Student: The target is a TIGR03067 domain-containing protein from Gemmata obscuriglobus, possibly just one domain of it.

Target sequence: MVAPAEAKRLVAKHTAALVRTWAADLGSGTREQLTCTAYGSYTVTRTGSGAVTAGGQYEVKGLVGTKGLKLLLTGTSGERNFIVIFEDDELHHPSLEQGVTAVFRKVQ

Starting minibinder, 93 residues: LSAAIREVFEDGAREAGMSVEEFMEALRPEAEEVMGGYEEQFFDMSPETVSTLFNFIIRKRKKRGKDPRIAAALQRALDRFLERARRARARSQ

A model of the two together, with the target as the first chain:
């Protein structure tokens, strides 16, 4: 169990790290991008066409372990709870299109 | 520990031929990073959440070069859990 002050610090740290564009290879030349803004919006795009495939708002609900955040995502498919896990320059997150966990990396 | 998470650990331990206590202790270093101590509660355990947690654990163990039999057993237990969840979701449609 993490002390309350440390939990707040970790949530702030991970929330700040989340605000960027992430990309994951899903195989077969398919790549998914996740972009999170400081204003609580997210967008998912698939490579090939660059088309937006999902989007909406996200809300940080709390800390998961020491490396993760619980997120509430709202969009055209309603509300969904997700966990994202930070490890070095990786973000572990379920692919919204395939429902399987993908490893996203920071876009450089 | 939620019922879903315990179910996966129990099934994985059975698959590996270990007690659940031994299985969870072998996995503790990786599990603590994303579950806290095993006493920590998760309030919303969608199949996607369970998948994210256990796939992280499996991947981290493989990166660390640990006994592949434990990771394989955990993977098979997770696959069975997700199949049950998928079938339950299809039934509600």
């Amino acid at each position: 169990m993490v002390a309350p002050a440390e939990a707040k610090r970790l949530v702030a740290k991970h929330t700040a790290a989340l605000v960027r564009t992430w990309a994951a290879d899903l195989g077969s030349g398919t790549r998914e991008q996740l972009t999170c803004t400081a204003y609580g919006s997210y967008t998912v795009t698939r490579t090939g066409s660059g088309a937006v495939t999902a989007g909406g708002q996200y809300e940080v609900k709390g800390l998961v372990g020491t490396k993760g955040l619980k997120l509430l995502l709202t969009g055209t498919s309603g509300e969904r709870n997700f966990i994202v896990i930070f490890e070095d320059d990786e973000l572990h997150h379920p692919s919204l299109e395939q429902g399987v966990t993908a490893v996203f990396r920071k876009v450089q | 520990l939620s019922a879903a998470i315990r179910e996966v650990f129990e099934d994985g331990a059975r698959e590996a031929g270990m007690s659940v206590e031994e299985f969870m202790e072998a996995l503790r270093p990786e599990a603590e990073e994303v579950m806290g101590g095993y006493e920590e509660q998760f309030f919303d355990m969608s199949p996607e959440t369970v998948s994210t947690l256990f796939n992280f654990i499996i991947r981290k163990r493989k990166k660390r070069g640990k006994d592949p039999r434990i990771a394989a057993a955990l993977q098979r237990a997770l696959d069975r859990f997700l199949e049950r969840a998928r079938r339950a979701r299809a039934r509600s449609q």

Where does the binder sit?

Tutor: Mostly against the target's strands, where nonpolar Val64, Ile83 and Ile85 lie near His92, Thr101 and charged Lys67, Glu87 and Glu90. The binder approaches with helices 3 and 4 and a preceding loop. All structures and outcomes here are computed predictions, with no binding measured experimentally.

Student: Each candidate is compared with the best design so far, the parent sequence. What does p.Asn55Tyr do in helix 4?

Tutor: It scores far below the parent sequence. Asn55 rests against target Thr101, whereas with tyrosine the binder has no reliable placement. The large ring may not fit there.

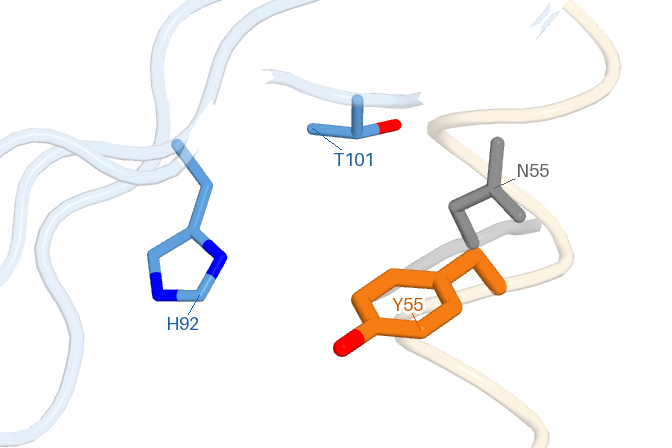
The p.Asn55Tyr edit near target His92 and Thr101, with the old side chain gray, the new one orange and target residues blue. These views use one predicted model apiece and draw its polar contacts as dashes; the description keeps to bonds found in a majority of the models.

Student: And its neighbor, p.Phe56Met?

Tutor: That ranks lower. Phe56 lies against target Ile85, Glu87 and His92, and methionine leaves the binder's position uncertain. Both are hydrophobic, so the ring's flat, rigid shape probably matters.

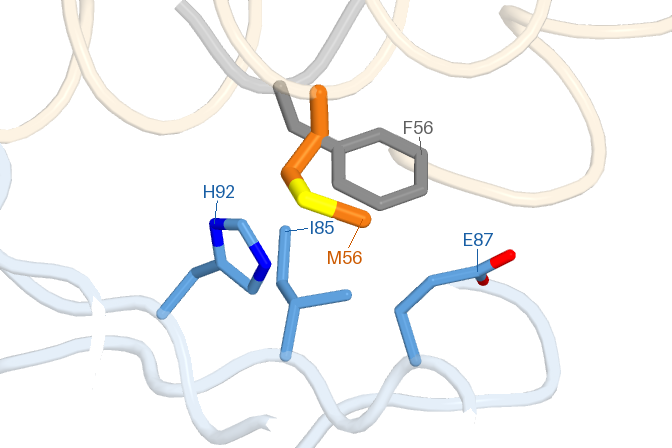
The p.Phe56Met edit with target Ile85, Glu87 and His92.

Student: What about p.Leu53Ile, in the same helix?

Tutor: It ranks about level. Leu53 meets target Ile83, while isoleucine only grazes Ile85, and binder Asn55 loses touch with target Thr101. Leucine's contact seems dispensable.

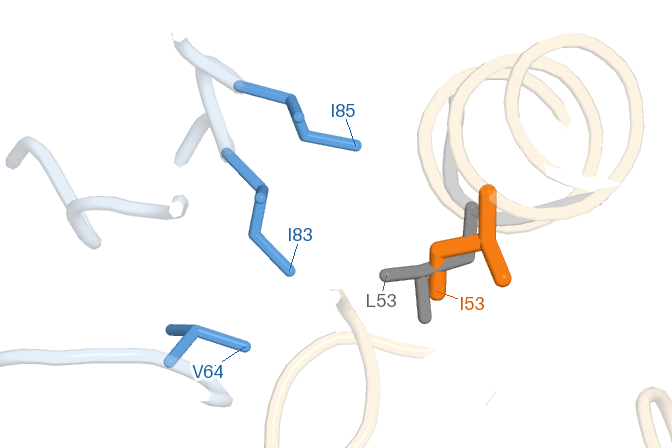
The p.Leu53Ile edit with target Val64, Ile83 and Ile85.

Student: How does p.Glu40His + p.Asn55His + p.Lys60Asn fare?

Tutor: It comes out behind in the prediction. Loop position 40 has no lasting target contact either way. His55 stays against target Thr101 and adds a hydrogen bond to His92. Asn60 still touches target Glu87 but gives up lysine's salt bridge to it. That loss could outweigh the gains, which include a salt bridge from binder Lys63 to target Asp88, but no edit can be blamed individually.

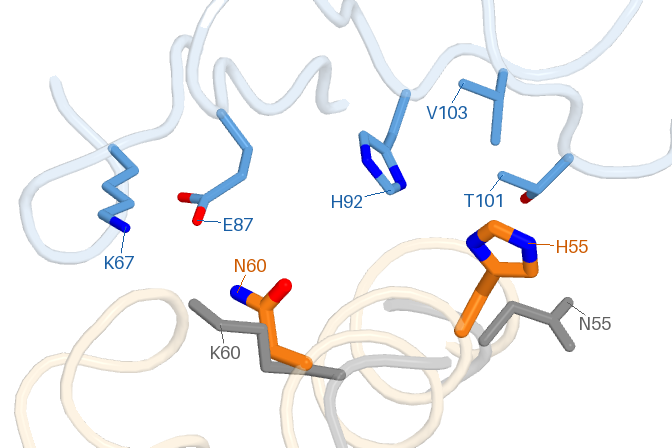
The p.Asn55His and p.Lys60Asn edits with target Lys67, Glu87, His92, Thr101 and Val103.

Student: And p.Phe43Met + p.Asp44Glu + p.Ser46Asp, in helix 3 and the following loop?

Tutor: The calculation has no real preference. Neither residue at 43 holds a contact in this pose. Glu44 drops aspartate's hydrogen bond to target Asn81, which position 46 merely brushes before and after. Binder Thr52 gains a backbone hydrogen bond with target Thr101, perhaps compensating.

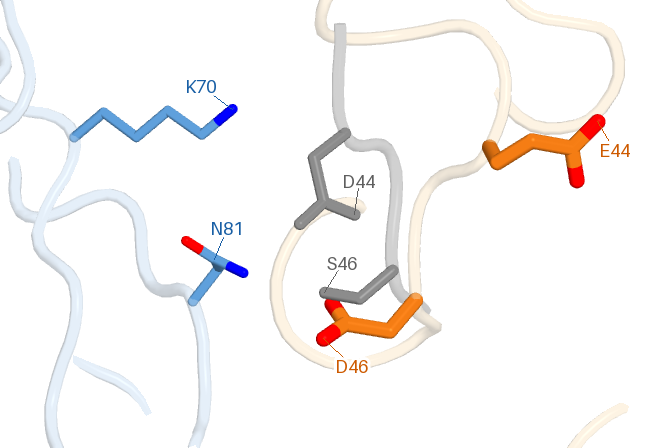
The p.Ser46Asp and p.Asp44Glu edits with target Lys70 and Asn81.

Student: What happens with p.Phe56His?

Tutor: The modelled interface deteriorates sharply. Phenylalanine's packing against target Ile85, Glu87 and His92 gives way to an uncertain pose. Histidine is aromatic but smaller and more polar, so the site appears to need a nonpolar surface as well as a ring.

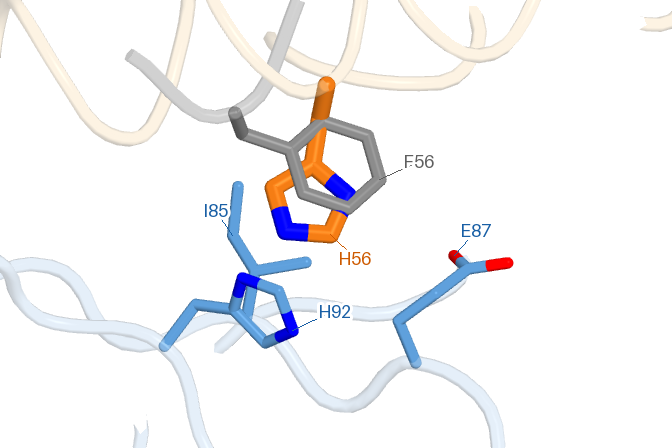
The p.Phe56His edit with target Ile85, Glu87 and His92.

Student: Does reversing a charge with p.Glu40Arg matter?

Tutor: It scores much the same. Neither side chain settles against the target. Binder Phe42 leaves target Val64 and Ile83, while binder Thr52 gains a backbone hydrogen bond with target Thr101, with little net effect.

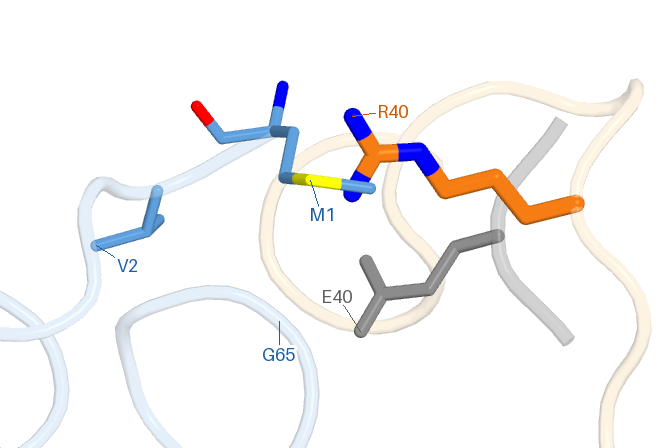
The p.Glu40Arg edit with target Met1, Val2 and Gly65.

Student: What of p.Glu33Lys + p.Asn55Tyr + p.Phe56Lys?

Tutor: The calculation strongly disfavors it, and no dependable pose emerges. Glu33, in the binder's loop, forms a salt bridge with target Lys67, which a lysine might repel. But p.Asn55Tyr alone already unsettles the pose, and the ring at 56 is gone too, so we cannot judge Lys33 separately.

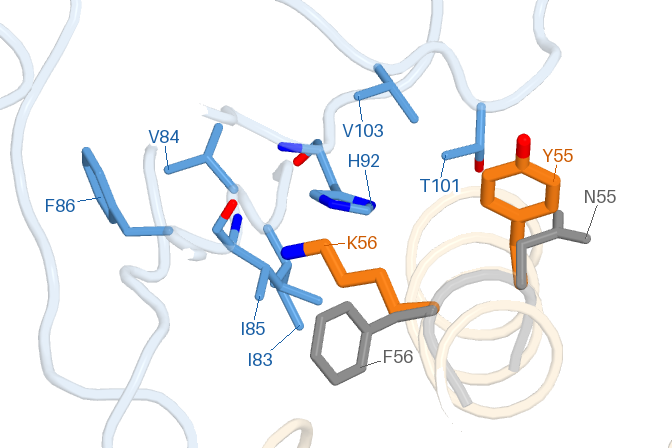
The p.Phe56Lys and p.Asn55Tyr edits, laid onto the earlier design's pose, with target Ile83, Ile85, His92 and Thr101 among the residues drawn.

Student: And p.Arg59Tyr, further along helix 4?

Tutor: It ranks higher and becomes the parent sequence. Arg59 makes a salt bridge with target Glu90 and touches Val103, but sits near positively charged Arg105. Tyr59 hydrogen-bonds to Glu90 and lies against both it and His92. It plausibly keeps a polar partner while adding ring packing and removing repulsion. Binder Thr52 also gains hydrogen bonds with target Thr101, and binder Lys63 pairs with target Glu87.

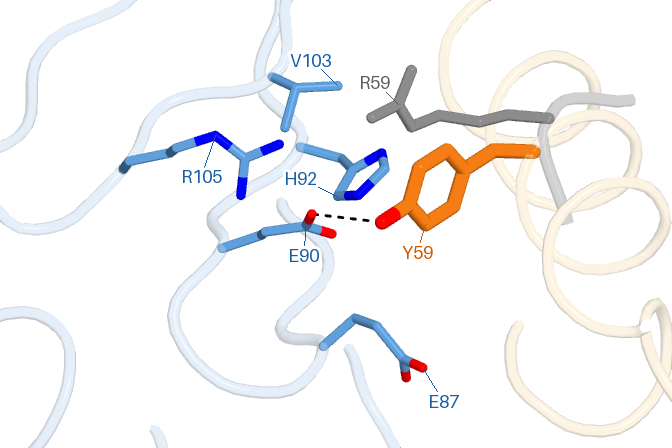
The p.Arg59Tyr edit with target Glu87, Glu90, His92, Val103 and Arg105.

Student: With Tyr59 in place, what does p.Phe56Ser do?

Tutor: It falls far behind in the prediction. Ser56 touches target Ile85 and hydrogen-bonds to His92, but no longer reaches Glu87, and binder Thr52 loses its packing on Ile85. A hydrogen bond seems a poor substitute for the ring's broad surface.

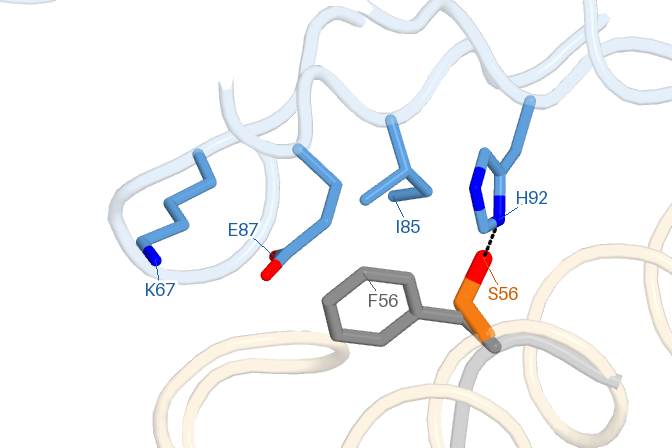
The p.Phe56Ser edit with target Lys67, Ile85, Glu87 and His92.

Student: How about p.Glu33Ser + p.Asp44Ile + p.Ser51Met?

Tutor: The modelled interface improves, and all three carry forward. Ser33 keeps the backbone-to-backbone hydrogen bonds with target Thr66 and Lys67 and adds another bond with Thr66. It sheds both the Lys67 salt bridge and the like-charge encounter with target Glu87. Position 44 goes from touching target Asn81 to skimming Lys70.

In helix 4, Met51 trades serine's hydrogen bond to target Thr101 for packing against Pro94, Ser95, Leu96, Gly99 and Val100, while binder Asn55 replaces Thr52 in hydrogen-bonding to Thr101. A flexible hydrophobic chain should suit that largely nonpolar patch, but the credit belongs to the group.

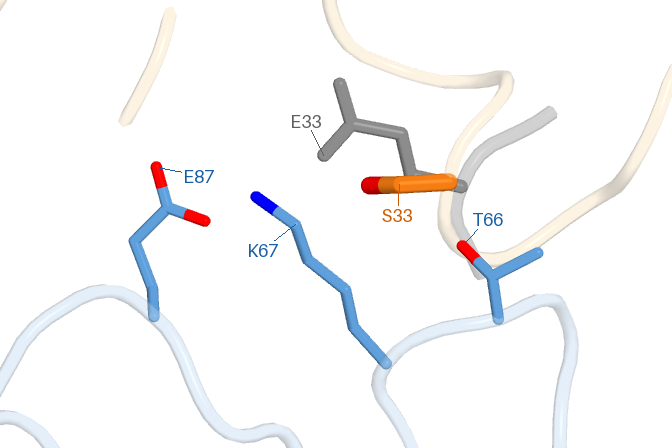
The p.Glu33Ser edit with target Thr66, Lys67 and Glu87.

Student: What does p.Gln41Glu change in helix 3?

Tutor: The ranking hardly moves. Neither residue makes lasting contact with the target, and binder Ser33 loses its extra hydrogen bond with target Thr66 at no evident cost.

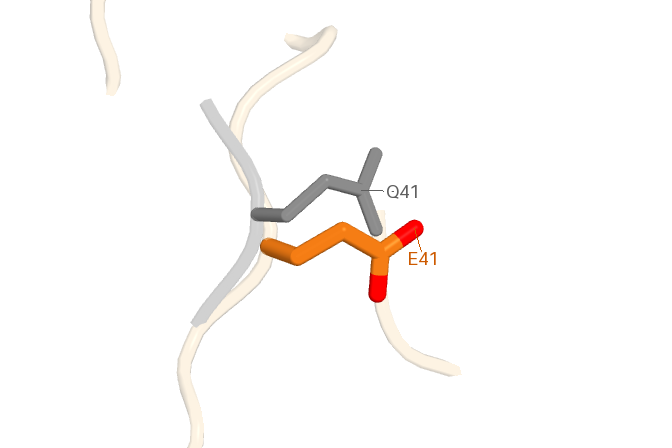
The p.Gln41Glu edit, with no target residue close enough to draw.

Student: And p.Thr52Phe, in helix 4?

Tutor: That ranks much lower. Thr52 nestles against target Ile83 and Ile85, but with phenylalanine the binder cannot be placed confidently. Hydrophobic neighbors might seem to invite a ring, yet there is probably too little room.

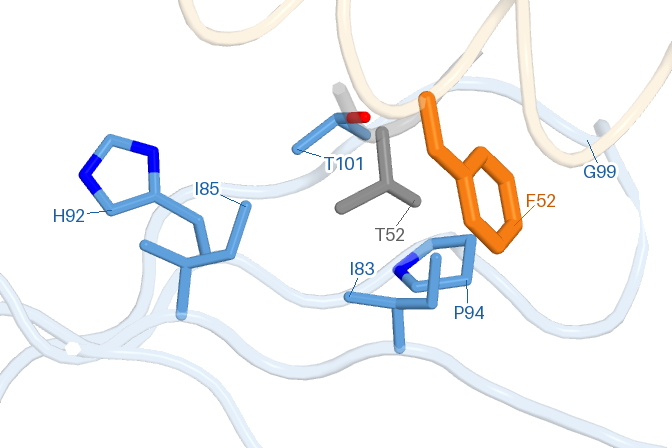
The p.Thr52Phe edit with target Ile83, Ile85, His92, Pro94, Gly99 and Thr101.

Student: What about p.Glu40Asp?

Tutor: It scores above the parent sequence and takes its place. Glu40 only grazes target Met1, and Asp40 only grazes Lys70, so direct contacts explain little. Nearby, binder Gly36 gains a backbone-to-backbone hydrogen bond with target Gly65, Gly37 a backbone hydrogen bond with target Lys70, and Tyr38 packing against target Val64, although binder Leu53 leaves target Ile83. The shorter side chain may let the loop settle differently.

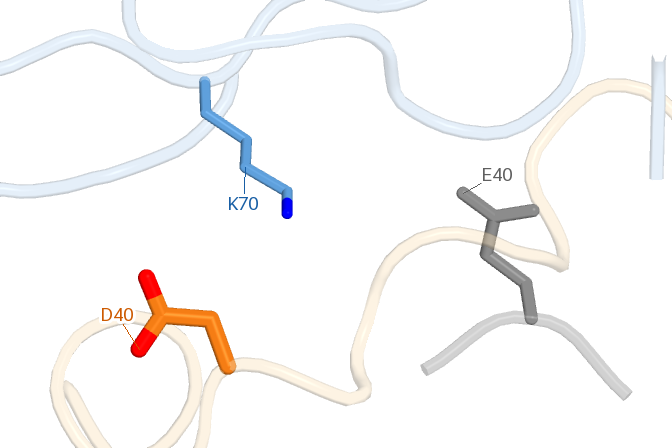
The p.Glu40Asp edit with target Lys70, the old binder laid onto the new pose.

Student: How does p.Met35Gln + p.Phe43Tyr + p.Ile44Asp compare?

Tutor: It is disfavored by the calculation. Loop position 35 just brushes target Gly65 either way, and neither residue at 44 holds a contact. Phe43, however, now lies against target Lys70, Asn81, Phe82 and Ile83 in the parent sequence, and Tyr43 keeps none of this. Binder Gly37 also loses its bond with target Lys70.

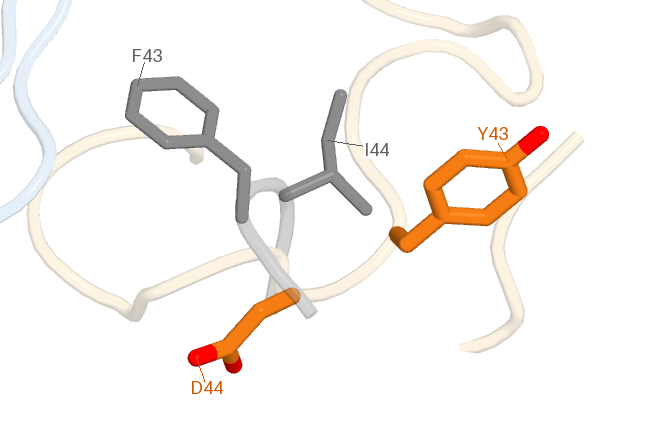
The p.Phe43Tyr and p.Ile44Asp edits, the old binder laid onto the new pose, with no target residue close enough to draw.

Student: And p.Phe43Tyr alone?

Tutor: It also scores below the parent sequence, so this edit suffices for a setback. The ring's contacts vanish again, as do hydrogen bonds from binder Gly37 to target Lys70 and binder Ser46 to the backbone of target Asn81. The added hydroxyl may be hard to bury. The earlier tolerance of methionine comes from a pose in which position 43 is not engaged.

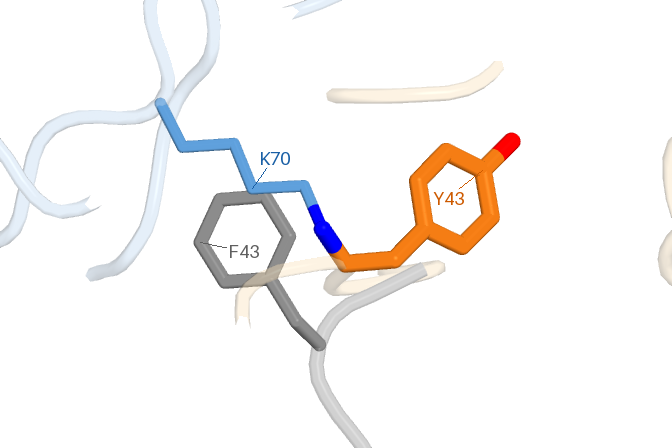
The p.Phe43Tyr edit with target Lys70, the old binder laid onto the new pose.

Student: Which design is best overall?

Tutor: The one carrying p.Glu33Ser + p.Glu40Asp + p.Asp44Ile + p.Ser51Met + p.Arg59Tyr. It ranks far higher than the start, with a confidently predicted interface.

Final sequence: LSAAIREVFEDGAREAGMSVEEFMEALRPEAESVMGGYEDQFFIMSPETVMTLFNFIIYKRKKRGKDPRIAAALQRALDRFLERARRARARSQ

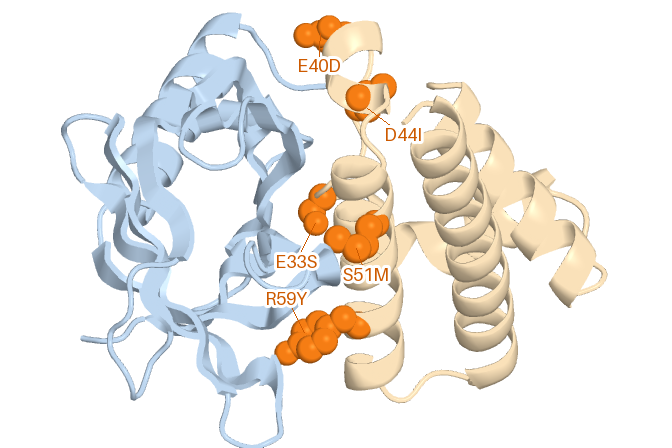
The final complex, target pale blue and binder pale orange, with side chains that differ from the start as orange spheres.

Student: So what does this target want from a binder?

Tutor: The predictions favor a helix 4 with Phe56 over target Ile85, Glu87 and His92, compact Thr52 against target Ile83 and Ile85, and small, polar Asn55 at target Thr101. They favor Tyr59, offering its ring to target His92 and a hydrogen bond to Glu90. Hydrophobic Met51 near target Pro94 and Val100, and positive Lys60 by target Glu87, fit this picture, though neither is tested alone.

Outside that helix, they favor a loop whose backbone bonds with target Gly65, Thr66 and Lys67, the short Asp40, and nonpolar Phe43 against target Lys70, Phe82 and Ile83. They disfavor bulky rings at binder positions 52 and 55, a hydroxyl on the engaged ring at 43, and every tested replacement for Phe56.